The target is a bacterial S-adenosyl-L-methionine hydroxide adenosyltransferase.

Target sequence: MAIITLTSDWGTSDYYLAAVKGTILSQLPDAVIIDISHHIKQFDIEAAAFTVRNSYKSFPPGTIHIVSVNTEESIEHPHIAIRSGDHFFIGTDNGIFSMILGDAIDEAAEIDIPQDSDFFTFSTRDRFVKAAVQLSKGVPVASLGEPREKITHKLLFEPVTGTDHLKGMVMHIDAYENAITNIPYKLFKEIRKQRPFEIYFAGYRLQKIQTGYMDVGVADLLAIFGTHGMLEIAMNQGKAASLCGLERNTPVSIRFL

Starting minibinder sequence: MLRIKPDVTDKDLEFFAEQFEKAYNRFKEALASGAPEEEVLDTVKYIIFVLSFFFEFDLEEEQ

A model of the two together, with the target as the first chain:
Amino acid sequence: MAIITLTSDWGTSDYYLAAVKGTILSQLPDAVIIDISHHIKQFDIEAAAFTVRNSYKSFPPGTIHIVSVNTEESIEHPHIAIRSGDHFFIGTDNGIFSMILGDAIDEAAEIDIPQDSDFFTFSTRDRFVKAAVQLSKGVPVASLGEPREKITHKLLFEPVTGTDHLKGMVMHIDAYENAITNIPYKLFKEIRKQRPFEIYFAGYRLQKIQTGYMDVGVADLLAIFGTHGMLEIAMNQGKAASLCGLERNTPVSIRFL
Amino acid sequence: MLRIKPDVTDKDLEFFAEQFEKAYNRFKEALASGAPEEEVLDTVKYIIFVLSFFFEFDLEEEQ
């Protein structure tokens, strides 16, 4: 039984998602198709990478992840298939897989499967699905086309540290308007050394990190470490990003007292 | 005007030197490997990010 995940920027209002799922089922009637997200902002490979990076490891070995964000093929950005451990990834080599996988790429190939349409090129339906079907049947990545020795690299920014402060930025705004930062729990714990602290962002200040969203009053701001392992700015039953003007690259600083 | 941020200590400036060197080396490696322009620019953006945590630019003269 093949498990195939889909990530895209198409939304769910148009026919694109249904056409892809129908094409999968026509070739793999027993496939389990799981939607990771289809509400990625158009062409936003950073948001797509964050979303896939934080979800794919929850899927069983052998899962095939089709990532359809900014899928236009070029000499510099070919369509590729990747094996990373026991997971497979299919999409365009536009930097997104560097951000999802880092150095954890065991095999990569430029897909040379022909596309079928004379009038409308729909790479996910016409090419990515075919590659996924072959992988589900045990065809190795290397059989899908020419080896891809180096994928497009995209640098993920690390927080900057000092003796008494740690500085990062918002890297993702989720569907609840929580602002997720690049500040990992492990780094925070290492630098903090049990000191009191203050968190600064967009002119606001917080002095505690909560363990649950309900630990503050309704409409109050809070900081919390999410299941993704990163510091997050949220509002209990509210929209933190809109209230505070938070967006990708908004600075978030922590001072340790 | 360019100045050191008020909350940056002498010890923090020592950390800056180390972190800047790492950021700069990523830039040098991208150039040496013939990386595409977009990868080179990413390393420059990271250098700017590192600098922004220790230094600030005073824009009062432009008002």

Nothing here was measured: every structure and every effect on binding is a prediction.

The first variant was T43S, in the binder's second helix. The starting design had no reliable placement on the target, so T43 had no known partner. With T43S in place, the target was predicted to be engaged less well. Serine keeps the hydroxyl and drops a methyl group, but this variant could not be placed reliably either, so no contact explained the decline. The starting sequence remained the working design.

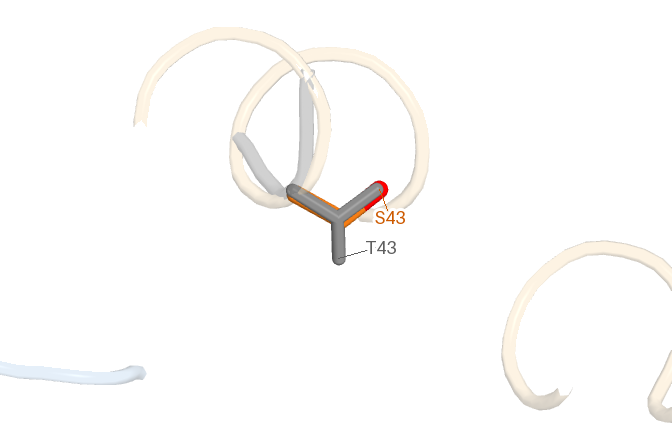
T43S, with no target residue near enough to draw; in the close-ups, the old side chain is gray, the new one orange and target residues blue. Throughout, dashed lines are the polar contacts of just the one model drawn; the text goes by what most predictions agree on, which may be fewer bonds.

E39N+V50T changed two residues of the same helix, neither with an established contact. The pair was worth a look because it impaired predicted binding, and it was dropped. The binding mode stayed uncertain. Asparagine removes a charge and threonine makes a hydrophobic position more polar, but their effects could not be separated.

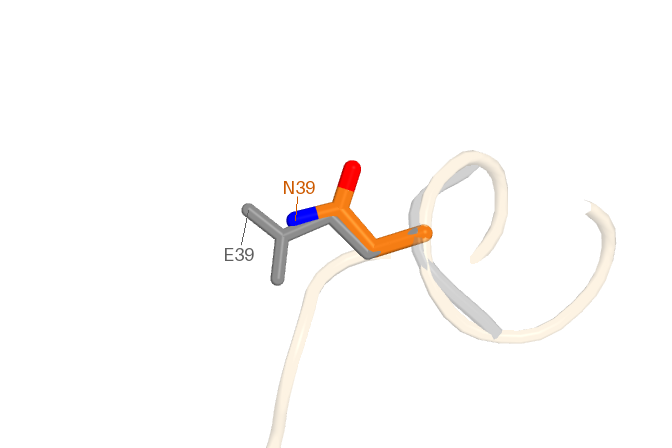
E39N, with no target residue close enough to show.

E39L replaced that same glutamate, still without a known partner, on its own. Against the target, it made for a worse binder in the model and was discarded. Leucine offered a greasy surface in place of a charge, yet no dependable pose emerged to show why that hurt.

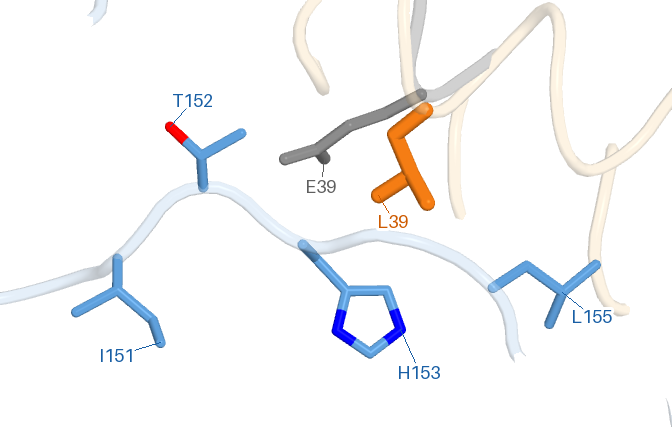
E39L with target residues I151, T152, H153 and L155.

D7E+F53L lengthened an acidic side chain in the binder's opening loop and took an aromatic ring out of helix 2. Neither original residue had contacts that could be trusted. When the pair was introduced, predicted binding weakened, so it was left out. The pose remained unresolved, and neither swap could be blamed individually.

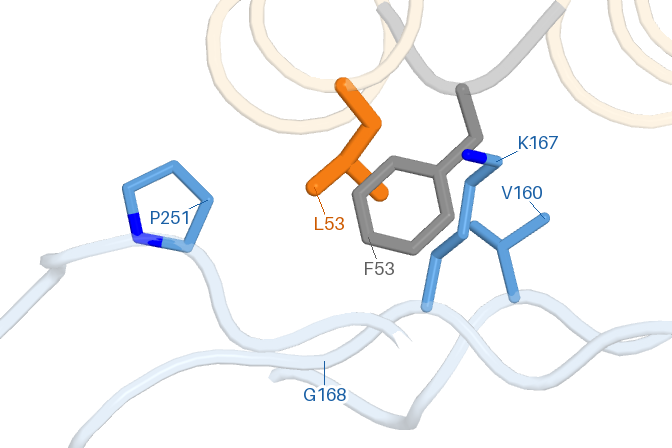
F53L with target residues V160, K167, G168 and P251.

T43F put a large ring where the threonine had no defined partner. Computed affinity decreased relative to the working design, and threonine stayed. Again there was no trustworthy pose to interpret. With both a smaller and a larger replacement faring worse, size alone offered no simple explanation.

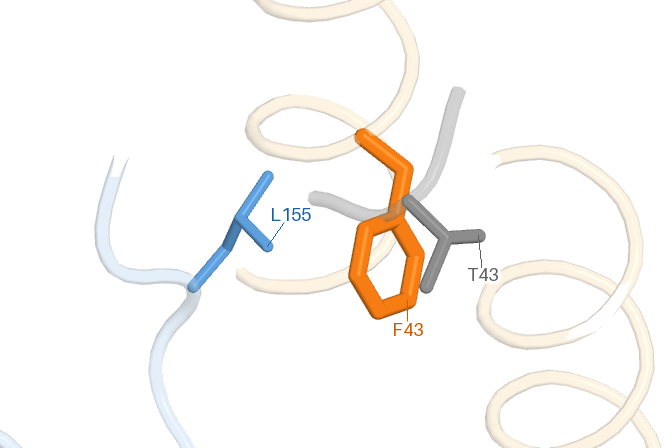
T43F with target residue L155.

Y46H changed another helix 2 residue whose contacts were unknown. Compared with the working design, it came out worse in the prediction and was set aside. Histidine is smaller and more polar than tyrosine, so it may have offered less packing surface, though the unsettled pose could not confirm that.

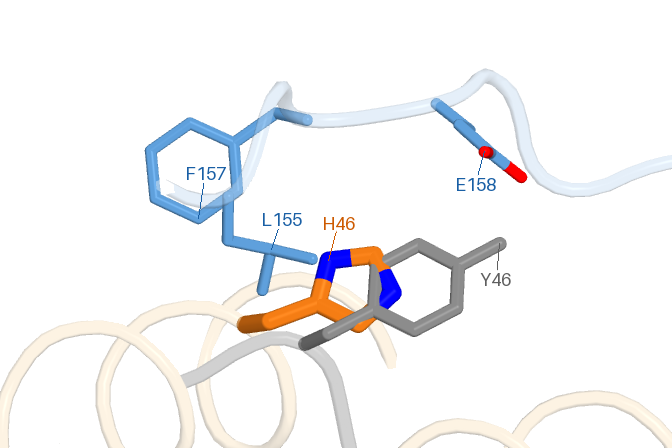
Y46H with target residues L155, F157 and E158.

V8F enlarged a valine in the opening loop that had no assignable contact. With V8F in place, the target was predicted to be engaged better, and this variant became the working design. The binder now had a credible pose, in which F8 packed against the target's strand residue H165. A phenyl ring reaches farther than valine and pairs well with a histidine ring, which may have helped settle the binder on this site.

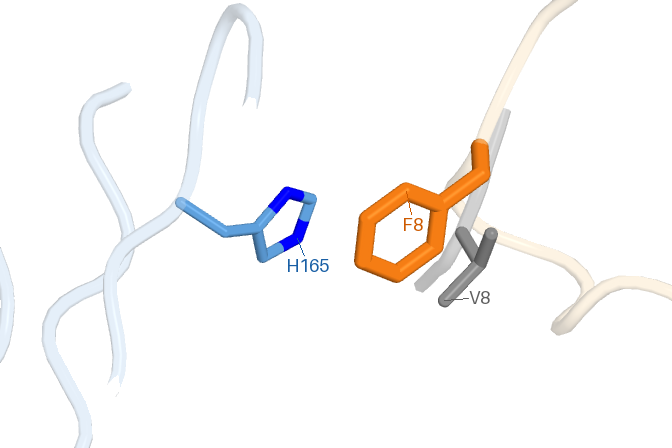
V8F with target residue H165.

D58Y replaced an aspartate in the loop after helix 2 that made no consistent contact with the target. It was worth a look because it greatly improved predicted binding, and it joined V8F in the working design.

Y58 itself only grazed target G162 and H165, but the interface shifted around it. Binder V50 gained packing against target V160, and binder F15 moved from target T163 to T161. Binder D12 lost its hydrogen bond to the T163 backbone, binder Q19 lost its packing on T161, and binder K5 came near the like-charged target R255. The tyrosine's light touch hardly explained so large a gain. Removing the charge or reseating the helices may have mattered more.

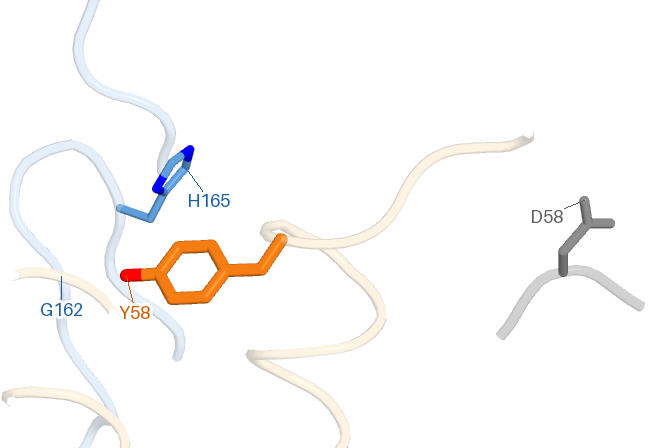
D58Y with target residues G162 and H165.

R26Y, in helix 1, replaced an arginine that packed against target L155 and formed a salt bridge with target E158. Against the target, it made for a worse predicted binder and was not kept. Y26 lay against L155 and H153 but could not supply the salt bridge. Binder K11 and D12 gained contacts with target T163, including D12's backbone hydrogen bond, while binder F15 lost target T161 and binder F57 lost target R255. In this setting, the new contacts apparently did not repay the losses.

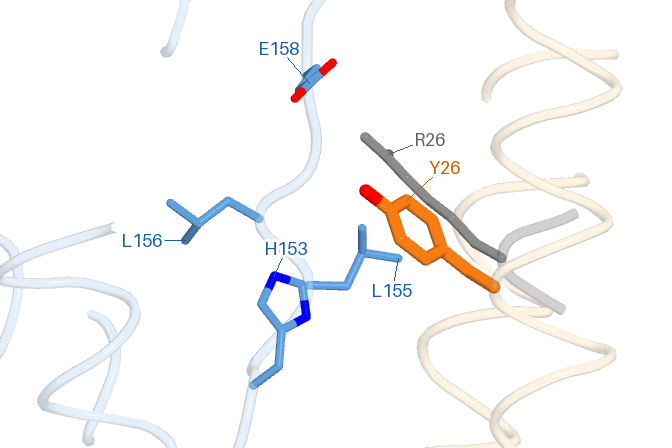
R26Y with target residues H153, L155, L156 and E158.

K45R changed a helix 2 lysine that rested against target F157. When it was introduced, modelled binding was left essentially unchanged, and the working design kept lysine. Arginine packed against the same ring. Both residues have a long hydrocarbon stem and a positive tip, which probably made them interchangeable here.

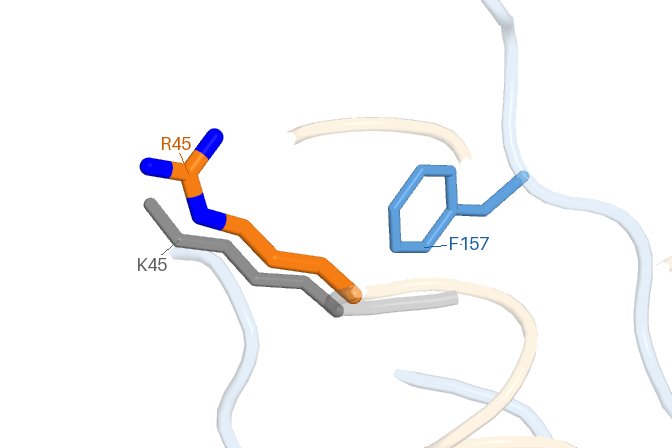
K45R with target residue F157.

F15L+R26Y combined two helix 1 swaps. F15 had packed against target T161 and G162, while R26 touched L155 and paired with E158. Predicted affinity increased relative to the working design, and both swaps were carried forward.

L15 contacted only G162, and Y26 packed against L155. Binder Q19 gained a hydrogen bond to target T161, and K11 and D12 engaged T163, although binder Y46 lost its packing and backbone hydrogen bond with target E158. Since R26Y alone had been worse, F15L made the difference when Y26 was present. The T163 contacts had also appeared with R26Y alone, so a likelier explanation was that the smaller leucine left room for Q19 to reach T161. F15L was never tested with R26 retained.

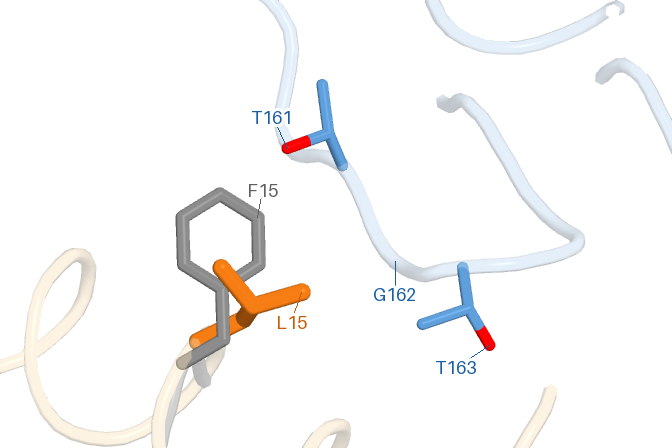
F15L with target residues T161, G162 and T163.

F27Y+V44I altered one residue in each helix, neither in steady contact with the target. Set against the working design, the variant came out about equal in the prediction and was not adopted. Y27 and I44 also stayed off the interface, so the extra hydroxyl and carbon presumably had little to act on.

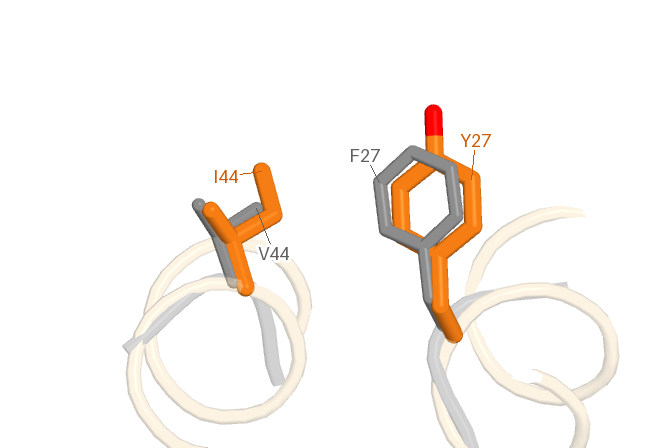
F27Y+V44I, with no target residue near enough to draw.

K22Y+E56Y replaced a charged residue in each helix. Binder K22 had formed a salt bridge with target E158, while binder E56 paired with target K167 and hydrogen-bonded to S253. With these swaps in place, the target was predicted to be engaged far less well, and the variant was rejected. It no longer had a reliable pose. Tyrosine is bulky and neutral, so the loss of charge pairing was a plausible cause, though either swap could have done most of the damage.

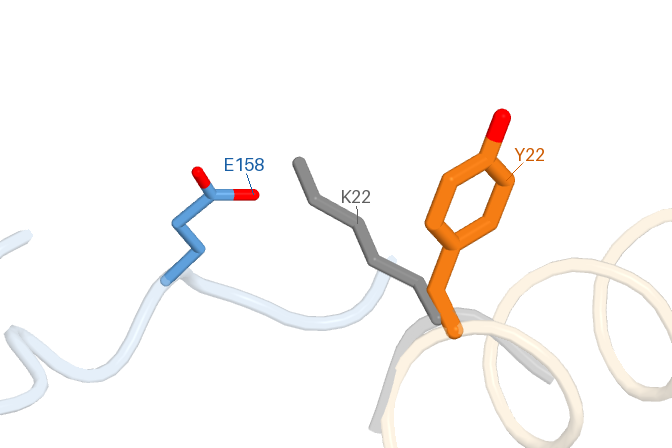
K22Y with target residue E158.

F27Y+S52D paired a change away from the interface with one at a helix 2 serine that hydrogen-bonded to target K167. It was worth a look because it left predicted binding about where it was, and the working design stayed as before. Y27 again made no steady contact, and D52 only brushed K167, forming no salt bridge despite its opposite charge. Binder Y46 regained its contacts with target E158, while binder D12 lost its hydrogen bond to the T163 backbone. These changes may have cancelled out.

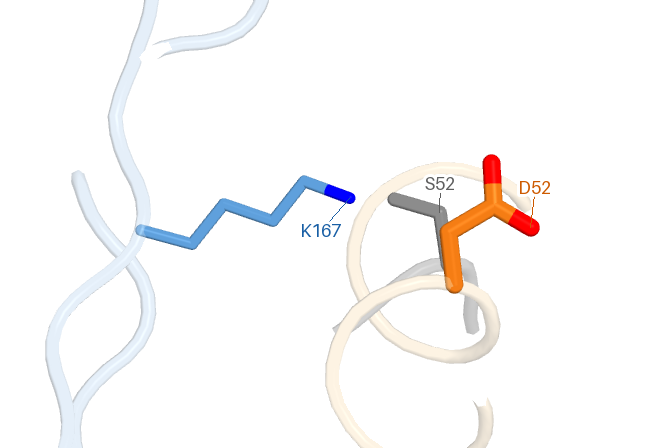
S52D with target residue K167.

V44I, on its own, enlarged a helix 2 valine that had no lasting target contact. Against the target, it made for an essentially unchanged binder in the model and was not retained. Isoleucine did not engage the target either, consistent with a position that tolerates a conservative swap.

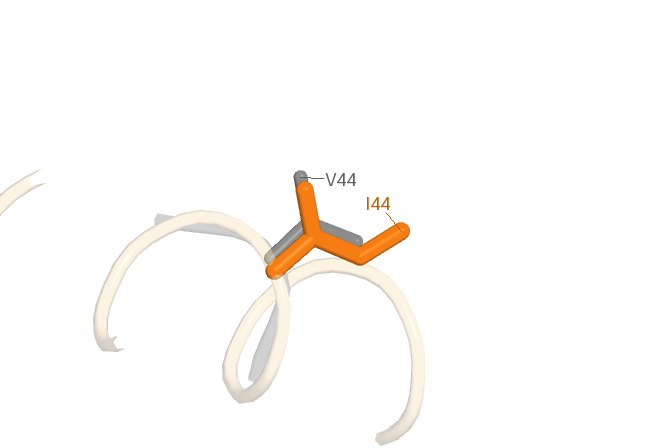
V44I, with no target residue close enough to show.

The best design overall carried V8F+F15L+R26Y+D58Y. It had a confidently modelled interface and was predicted to bind far better than the start.

Final sequence: MLRIKPDFTDKDLELFAEQFEKAYNYFKEALASGAPEEEVLDTVKYIIFVLSFFFEFYLEEEQ

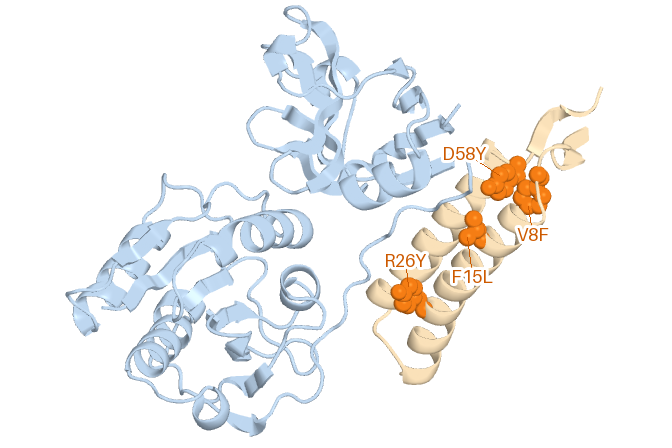
The final complex, with the target pale blue, the binder pale orange and side chains that differ from the start as orange spheres.

The predictions favor a binder that covers the target's loop from K154 to T163 and the neighboring strands with hydrophobic side chains. In the final model, binder F49, V50 and F53 gathered around target V160, with the two rings also lying across the H165 to M169 strand, and F57 met H165 and S253. Binder Y26 and Y46 covered target L155, while Y46 and K45 lay against F157, where arginine served equally well. Beside target G162, leucine was preferred to phenylalanine at binder position 15, at least alongside Y26. Aromatic residues at binder positions 8 and 58 were also favored, although neither was among the final model's main contacts.

Around that core, the models favor complementary polar groups: positive K22 for target E158, negative D42 for K154, and negative E56 for K167 and S253. Binder D12, Q19 and S52 supplied hydrogen bonds to target T163, T161 and K167, respectively. The predictions argue against replacing K22 and E56 together with tyrosines, or giving up R26 while F15 remains, and they suggest little to gain from conservative swaps at binder positions 27 and 44.